# Mutating a minibinder against an Enterobacter kobei cytochrome

The target was a cytochrome from Enterobacter kobei, possibly a single domain of the full protein.

Target sequence: MNFEEMISALTPHREEVSIKGFKFYARPMTVQEFGEFFYAGKSEKDRNDLMILNCIQNEAGEKVFTDIEQISKLYTTVRSQLAHAVTKASILSDESPDETEKN

The site was largely helical. It combined a hydrophobic surface, including the target's Phe34, Phe38 and Ile91, with an acidic loop around Asp94 and Glu95. The binder was a helical miniprotein of 75 residues.

Starting binder: QSFAEILRSFAEEENKSARYYQRALAFIELALELLRRDGDGSEEDREFERELEELIEMVERKVREREAEERRRRQ

The two are predicted to dock like this:
């Protein structure tokens, strides 16, 4: 609430997504994070899983998943929805990731 | 749904701001750069590269069209 609320208010908007009644919050990736996830995960599936691992949060802003193995156990449709939400948040925040990364 | 399909769905959006398309372009360009450096030359990587190139051309045009339209409306 205190520090975490302050950080959340200073960060880009999160994309809210509901899956079978469970709420998830996708924060945007930075360009640096996208590059890191893309490089570390050579397959398209691995990239999606890294995005989910690092960017899917609960309402309080904590990561929901702590291990790639947790994500690999999800139904394919759930993984796709979560990865889509992360990408959507990254694009729809209406701020340029390159401008944010320029420093 | 593959990552390429996700990127295509965002590139194919209509009536978005120039900033939206600029950000989509940056993500797709970075993906292409990383694929060229880190790809294995597999058939999947070659198909992904061709798709990314197609999406870049599509989104670049949308950026230019939307920038021109937004500039006109400010004048």
């Amino acid at each position: 609430m205190n520090f975490e609320e302050m950080i959340s208010a200073l960060t880009p908007h999160r994309e809210e997504v509901s899956i079978k009644g469970f709420k998830f919050y996708a924060r945007p990736m930075t360009v640096q994070e996208f590059g890191e996830f893309f490089y570390a995960g050579k397959s398209e599936k691995d990239r999606n899983d890294l995005m989910i691992l690092n960017c899917i949060q609960n309402e309080a802003g904590e990561k929901v998943f702590t291990d790639i193995e947790q994500i690999s156990k999800l139904y394919t449709t759930v993984r796709s929805q979560l990865a889509h939400a992360v990408t959507k948040a990254s694009i729809l925040s209406d701020e340029s990731p390159d401008e944010t990364e320029k420093n | 749904q593959s990552f390429a399909e996700i990127l295509r769905s965002f590139a194919e959006e209509e009536n978005k701001s120039a900033r939206y398309y600029q950000r989509a372009l940056a993500f797709i360009e970075l993906a292409l750069e990383l694929l060229r450096r880190d790809g294995d030359g597999s058939e999947e990587d070659r198909e992904f590269e061709r798709e990314l190139e197609e999406l870049i051309e599509m989104v670049e045009r949308k950026v230019r069209e939307r920038e021109a339209e937004e500039r006109r409306r400010r004048q």

All structures and binding effects here were computed, not measured, and may be mistaken. Each round mutated the best design so far, called the baseline, and compared the variant with it.

## Round 1: A4R/A31L

The binder's Ala4, in helix 1, grazed the target's Glu44, while Ala31, in helix 2, rested against the target's Phe34. A4R/A31L was predicted to bind worse than the baseline. The variant could not be placed reliably on the target. Leucine may have crowded a close fit, but the effects of the two mutations could not be separated.

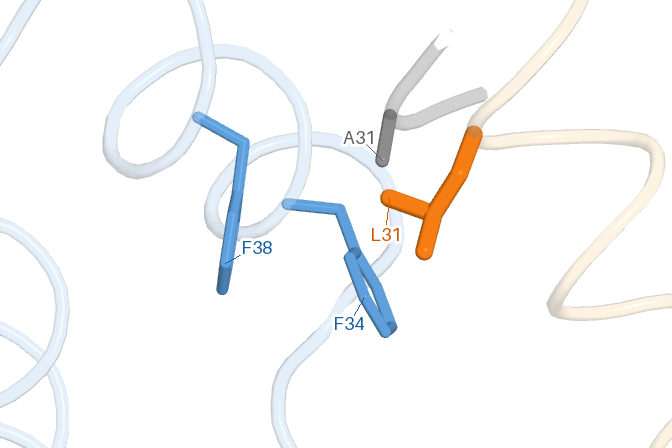
A31L beside the target's Phe34 and Phe38, with the old side chain in gray, the new one in orange and target residues in blue. In every panel, a dashed line is a polar contact in that particular model; a bond that most other predictions lack is treated as absent in the text.

## Round 2: R23M

The binder's Arg23, in helix 2, lay along the target's loop and hydrogen-bonded to the backbone of Ile91, Asp94 and Glu95. The computed outcome of R23M was a loss, with no dependable binding geometry. Methionine is long but uncharged and cannot donate side-chain hydrogen bonds, which probably made it a poor partner for an acidic loop.

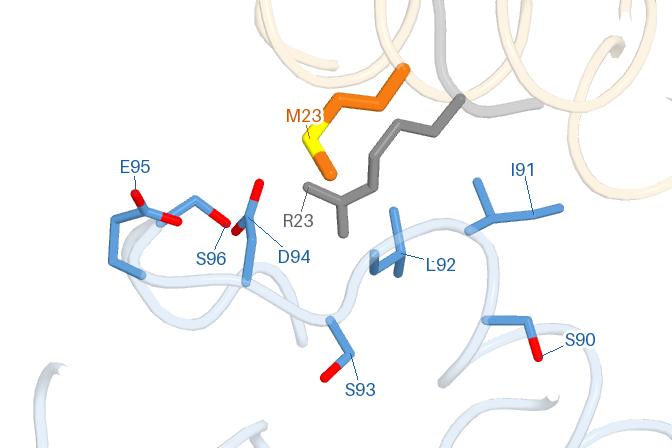
R23M and the target's Ser90 through Ser96.

## Round 3: F10Y

The binder's Phe10, in helix 1, nestled among the target's His84, Thr87, Lys88 and Ile91. The predicted effect of F10Y on affinity was detrimental, and the variant's position was uncertain. Tyrosine adds only a hydroxyl, so the pocket may have lacked either room or a partner for that polar group.

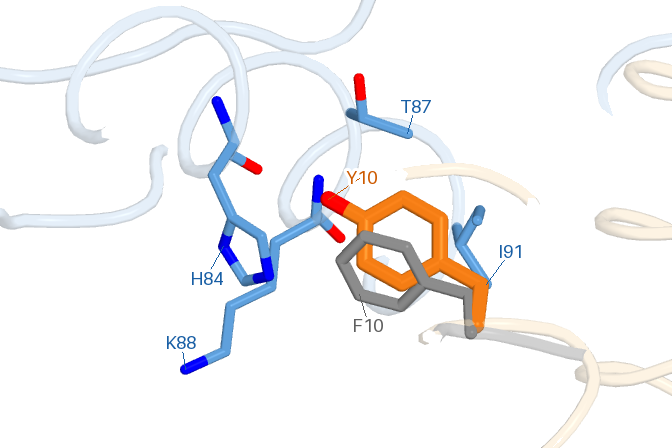
F10Y, laid onto the earlier design's pose, with the target's His84, Thr87, Lys88 and Ile91.

## Round 4: F3M

The binder's Phe3, in helix 1, touched the target's Phe34, Phe38, Glu44, Arg47 and Met51. The F3M variant was modelled as a worse binder than the baseline. No convincing complex emerged. A flexible chain presumably could not replace a flat, rigid ring among the target's aromatic residues.

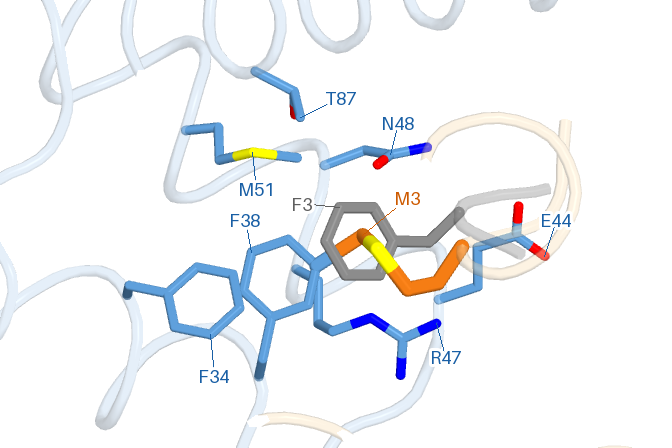
F3M with target residues including Phe34, Phe38 and Met51.

## Round 5: F3G/R23Q

Here the binder's Phe3, at the aromatic patch, was mutated together with Arg23, at the acidic loop. F3G/R23Q was predicted to destabilize binding, and left the docking unresolved. Glycine removed the ring and tends to loosen helices, while glutamine removed the charge. Either could have been responsible.

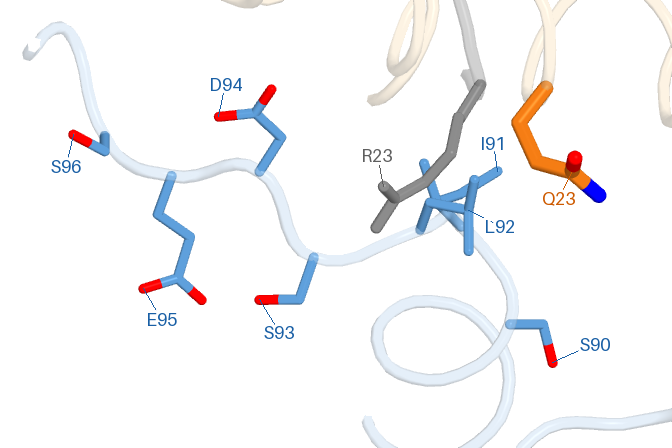
R23Q and the target's Ser90 through Ser96.

## Round 6: D38Y

The binder's Asp38, in helix 2, leaned on the target's Tyr39. D38Y came out roughly equivalent to the baseline in predicted binding and was not retained. The new tyrosine met the same neighbor, suggesting that this position tolerated very different side chains but drew little benefit from a ring.

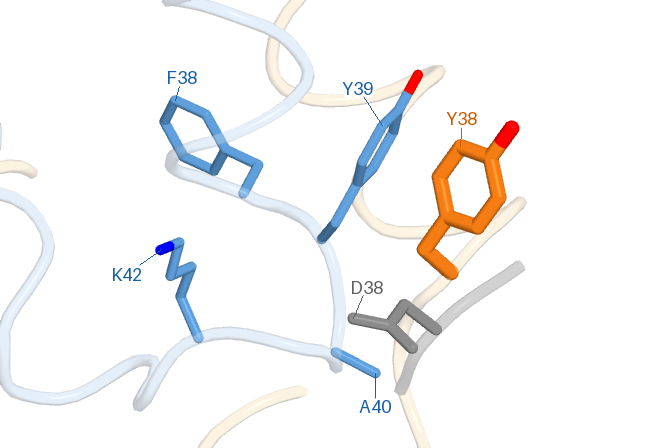
D38Y near the target's Phe38, Tyr39 and Lys42.

## Round 7: I6N

The binder's Ile6, in helix 1, sat against the target's Ala83, His84 and Thr87. Relative to the baseline, I6N gave a loss in computed binding. Its placement was unreliable. Asparagine probably offered too little nonpolar surface, and burying its amide would cost hydrogen bonds to water.

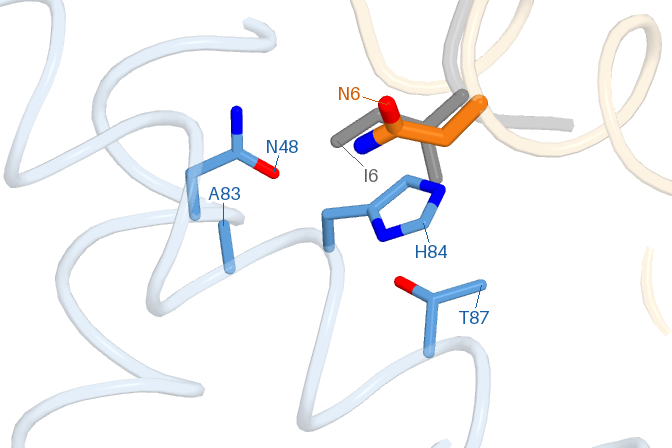
I6N with the target's Asn48, Ala83, His84 and Thr87.

## Round 8: F27W

The binder's Phe27, in helix 2, contacted the target's Phe34, Ser90 and Ile91. F27W was expected to have essentially no effect on affinity, so the baseline stood. Tryptophan kept those neighbors, reached the target's Val31 and hydrogen-bonded to the backbone of Ser90. A larger ring apparently fitted, although its extra contacts brought no clear advantage.

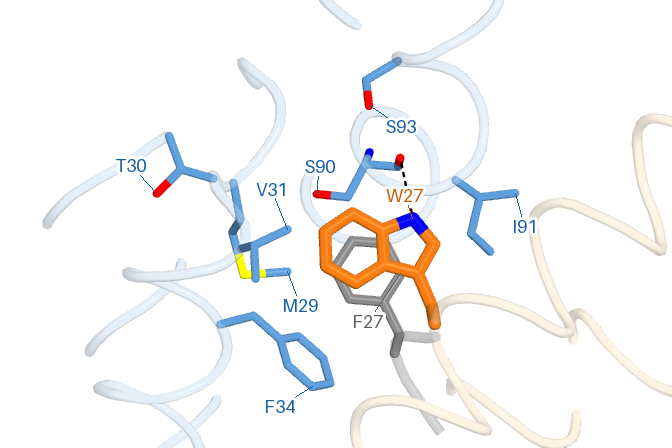
F27W with target residues including Val31, Phe34, Ser90 and Ile91.

## Round 9: R23K

The binder's Arg23 still held its hydrogen bonds to the backbone of the target's Ile91, Asp94 and Glu95. The R23K variant was predicted to be a better binder and became the baseline. Lysine only skimmed the target from Ile91 to Glu95, so the contacts did not explain the gain. Taken with the methionine and glutamine variants, this suggested that positive charge mattered more than arginine's particular hydrogen bonds.

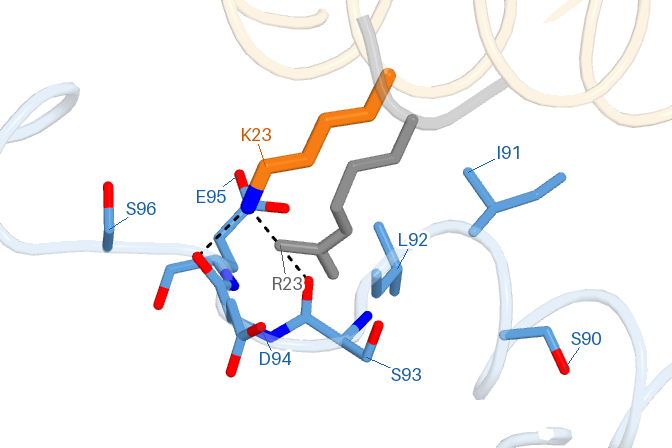
R23K and the target's Ser90 through Ser96.

## Round 10: R19N

In this baseline the binder's Arg19, in helix 2, formed a salt bridge with the target's Asp98. R19N was computed to be strongly destabilizing for binding, and no trustworthy arrangement was found. Short, neutral asparagine could not form that bridge, which likely weakened the hold on the target's acidic stretch.

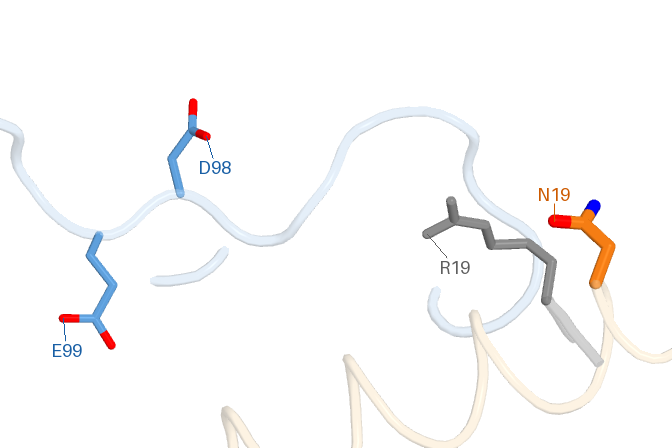
R19N near the target's Asp98 and Glu99.

## Round 11: F10Y/F27L

The binder's Phe10 occupied its pocket between the target's His84 and Ile91, while Phe27 now touched Met29, Phe34, Thr87, Ser90 and Ile91. Predicted binding for F10Y/F27L was far worse than the baseline's. The complex was poorly defined. F10Y had already been unfavorable alone, and losing the ring at position 27 may have compounded it, but leucine's share was unknown.

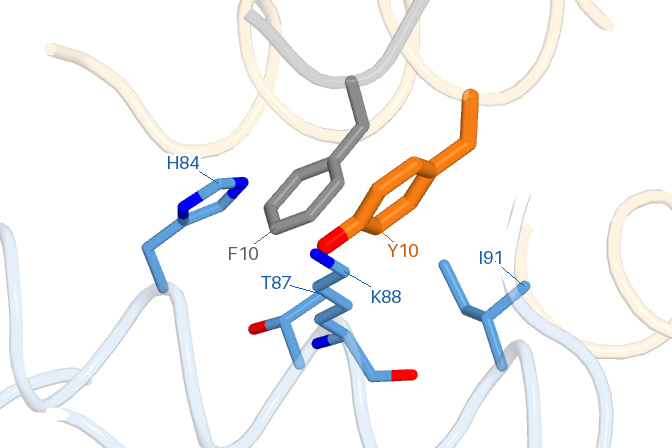
F10Y with the target's His84, Thr87, Lys88 and Ile91.

## Round 12: Q1M/D38A

The binder's Gln1, in the N-terminal loop, hydrogen-bonded through its backbone to the target's Asn48 and Ser80, and Asp38 lay against the target's Tyr39. The modelled outcome of Q1M/D38A was a gain, and both mutations were carried forward.

Met1 preserved the backbone bonds. Ala38 stayed against Tyr39 and added a hydrogen bond from its own backbone to the target's Lys42. Alanine may have allowed a closer approach or steadied the helix, but neither mutation was tested alone.

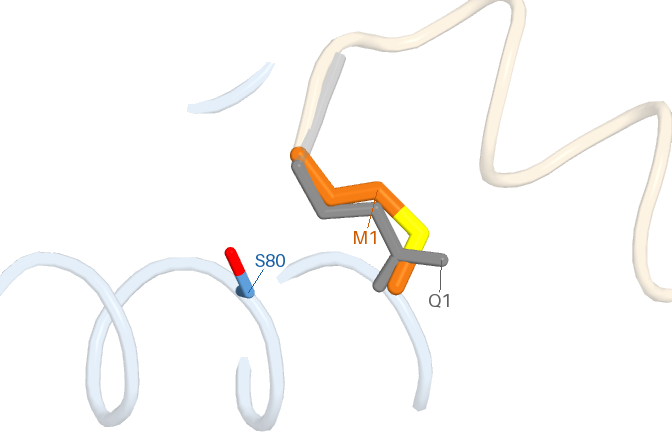
Q1M beside the target's Ser80.

## Round 13: F27M

The binder's Phe27 spanned the target's Met29, Phe34, Thr87, Ser90 and Ile91. The expected effect of F27M on affinity was severely detrimental. Methionine still reached Phe34, Ser90 and Ile91 but lost Met29 and Thr87, and the binder's Leu30 parted from the target's Val31. Since tryptophan had been tolerated, the position seemed to need a broad aromatic face.

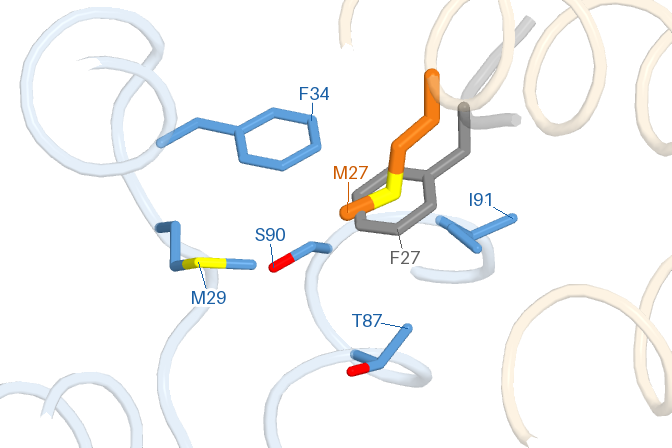
F27M with the target's Met29, Phe34, Thr87, Ser90 and Ile91.

## Round 14: Y20K

The binder's Tyr20, in helix 2, rested on the target's Leu92. The Y20K variant was predicted to be a much worse binder, with no well-supported pose. The ring had probably sheltered the leucine in a way lysine could not. Positive charge was thus not favored everywhere near the acidic loop.

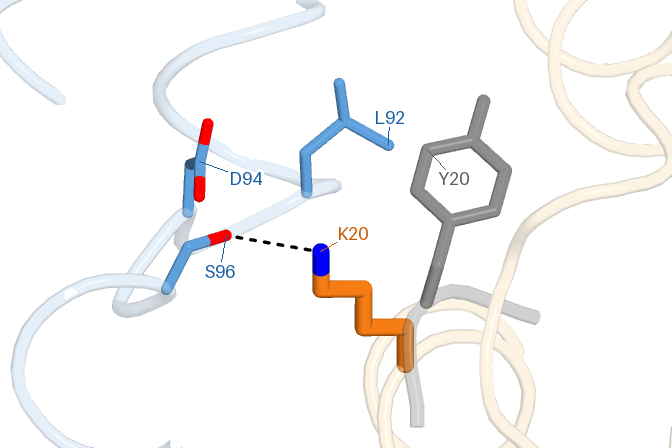
Y20K near the target's Leu92, Asp94 and Ser96.

## Round 15: S9K

The binder's Ser9, in helix 1, made only glancing contact with the target's His84. S9K was modelled as heavily destabilizing for binding, and its orientation on the target was unclear. So faint a contact did not account for the size of the loss, though a long, charged side chain may have crowded the histidine.

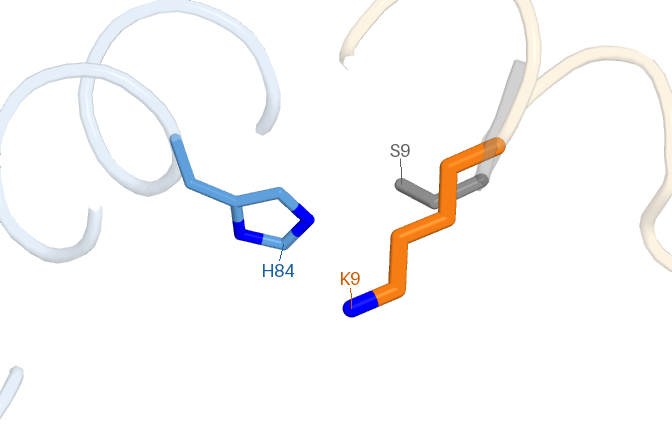
S9K beside the target's His84.

## Round 16: M1Q/F10H

The binder's Met1 made backbone hydrogen bonds to the target's Asn48 and Ser80, and Phe10 lay among His84, Thr87, Lys88 and Ile91. Together, M1Q/F10H were computed to bind worse than the baseline.

Gln1 kept the backbone bond to Asn48, and both touched and hydrogen-bonded to Ser80. His10 retained the pocket contacts and bonded to Thr87, while the binder's Ser9 gained a bond to His84. These polar contacts may not have repaid the loss of hydrophobic surface, consistent with F10Y, although the reversion at position 1 could also have contributed.

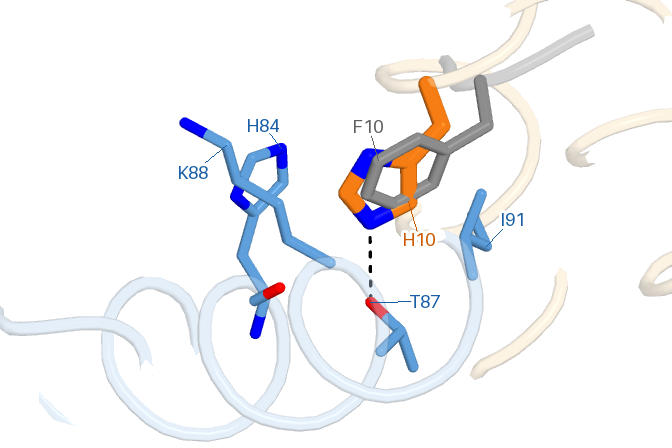
F10H with the target's His84, Thr87, Lys88 and Ile91.

## Round 17: L34F

The binder's Leu34, in helix 2, touched the target's Phe34, Gly35 and Phe38. L34F brought a predicted gain and was retained. The new ring kept those contacts and extended to the target's Val31. It probably covered the hydrophobic patch more fully, using the space left open by the target's glycine.

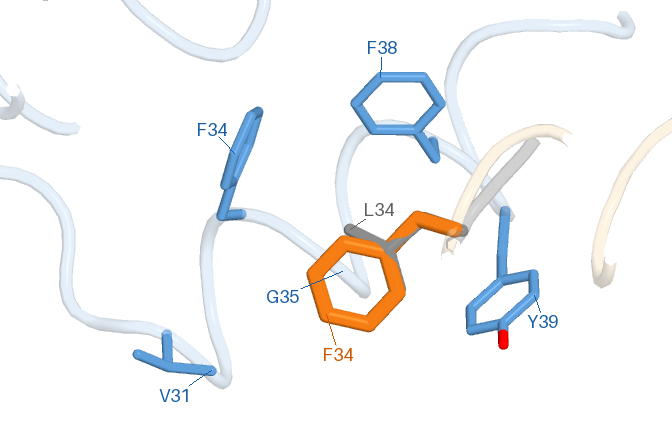
L34F with the target's Val31, Phe34, Gly35, Phe38 and Tyr39.

## The resulting design

The best design carried Q1M/R23K/L34F/D38A. It was predicted to bind far better than the starting binder, with a confidently modelled interface.

Final binder: MSFAEILRSFAEEENKSARYYQKALAFIELALEFLRRAGDGSEEDREFERELEELIEMVERKVREREAEERRRRQ

In this model the binder's Lys23 hydrogen-bonded to the backbone of the target's Leu92. Salt bridges joined the binder's Arg19 to the target's Glu99, and the binder's Asp40 to the target's Lys42.

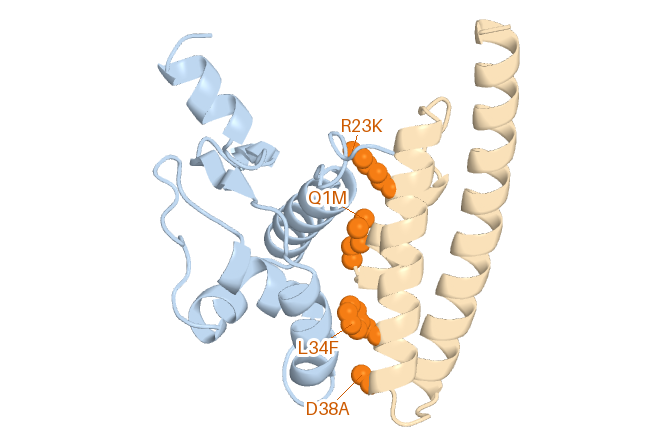
The final complex, with the target in pale blue, the binder in pale orange and side chains that differ from the start as orange spheres.

## What the target wanted from a binder

The predictions favored a hydrophobic, largely aromatic core. Phenylalanines at binder positions 3, 27 and 34 surrounded the target's Phe34, with tryptophan an acceptable alternative at 27. The binder's Ile6 and Phe10 covered the target helix bearing His84 and Thr87. Toward the acidic end of the site, the preferred binder residues were arginine at 19, tyrosine at 20 and lysine at 23. Met1 and Ala38 were supported only as a pair.

The same predictions argued against methionine in place of the core rings, polar groups at binder positions 6 and 10, neutral residues at 19 and 23, and lysine at 9 or 20. Extra hydrogen bonds did not reliably improve computed binding. The better guide was to keep hydrophobic surfaces covered and positive charge facing the target's acidic residues.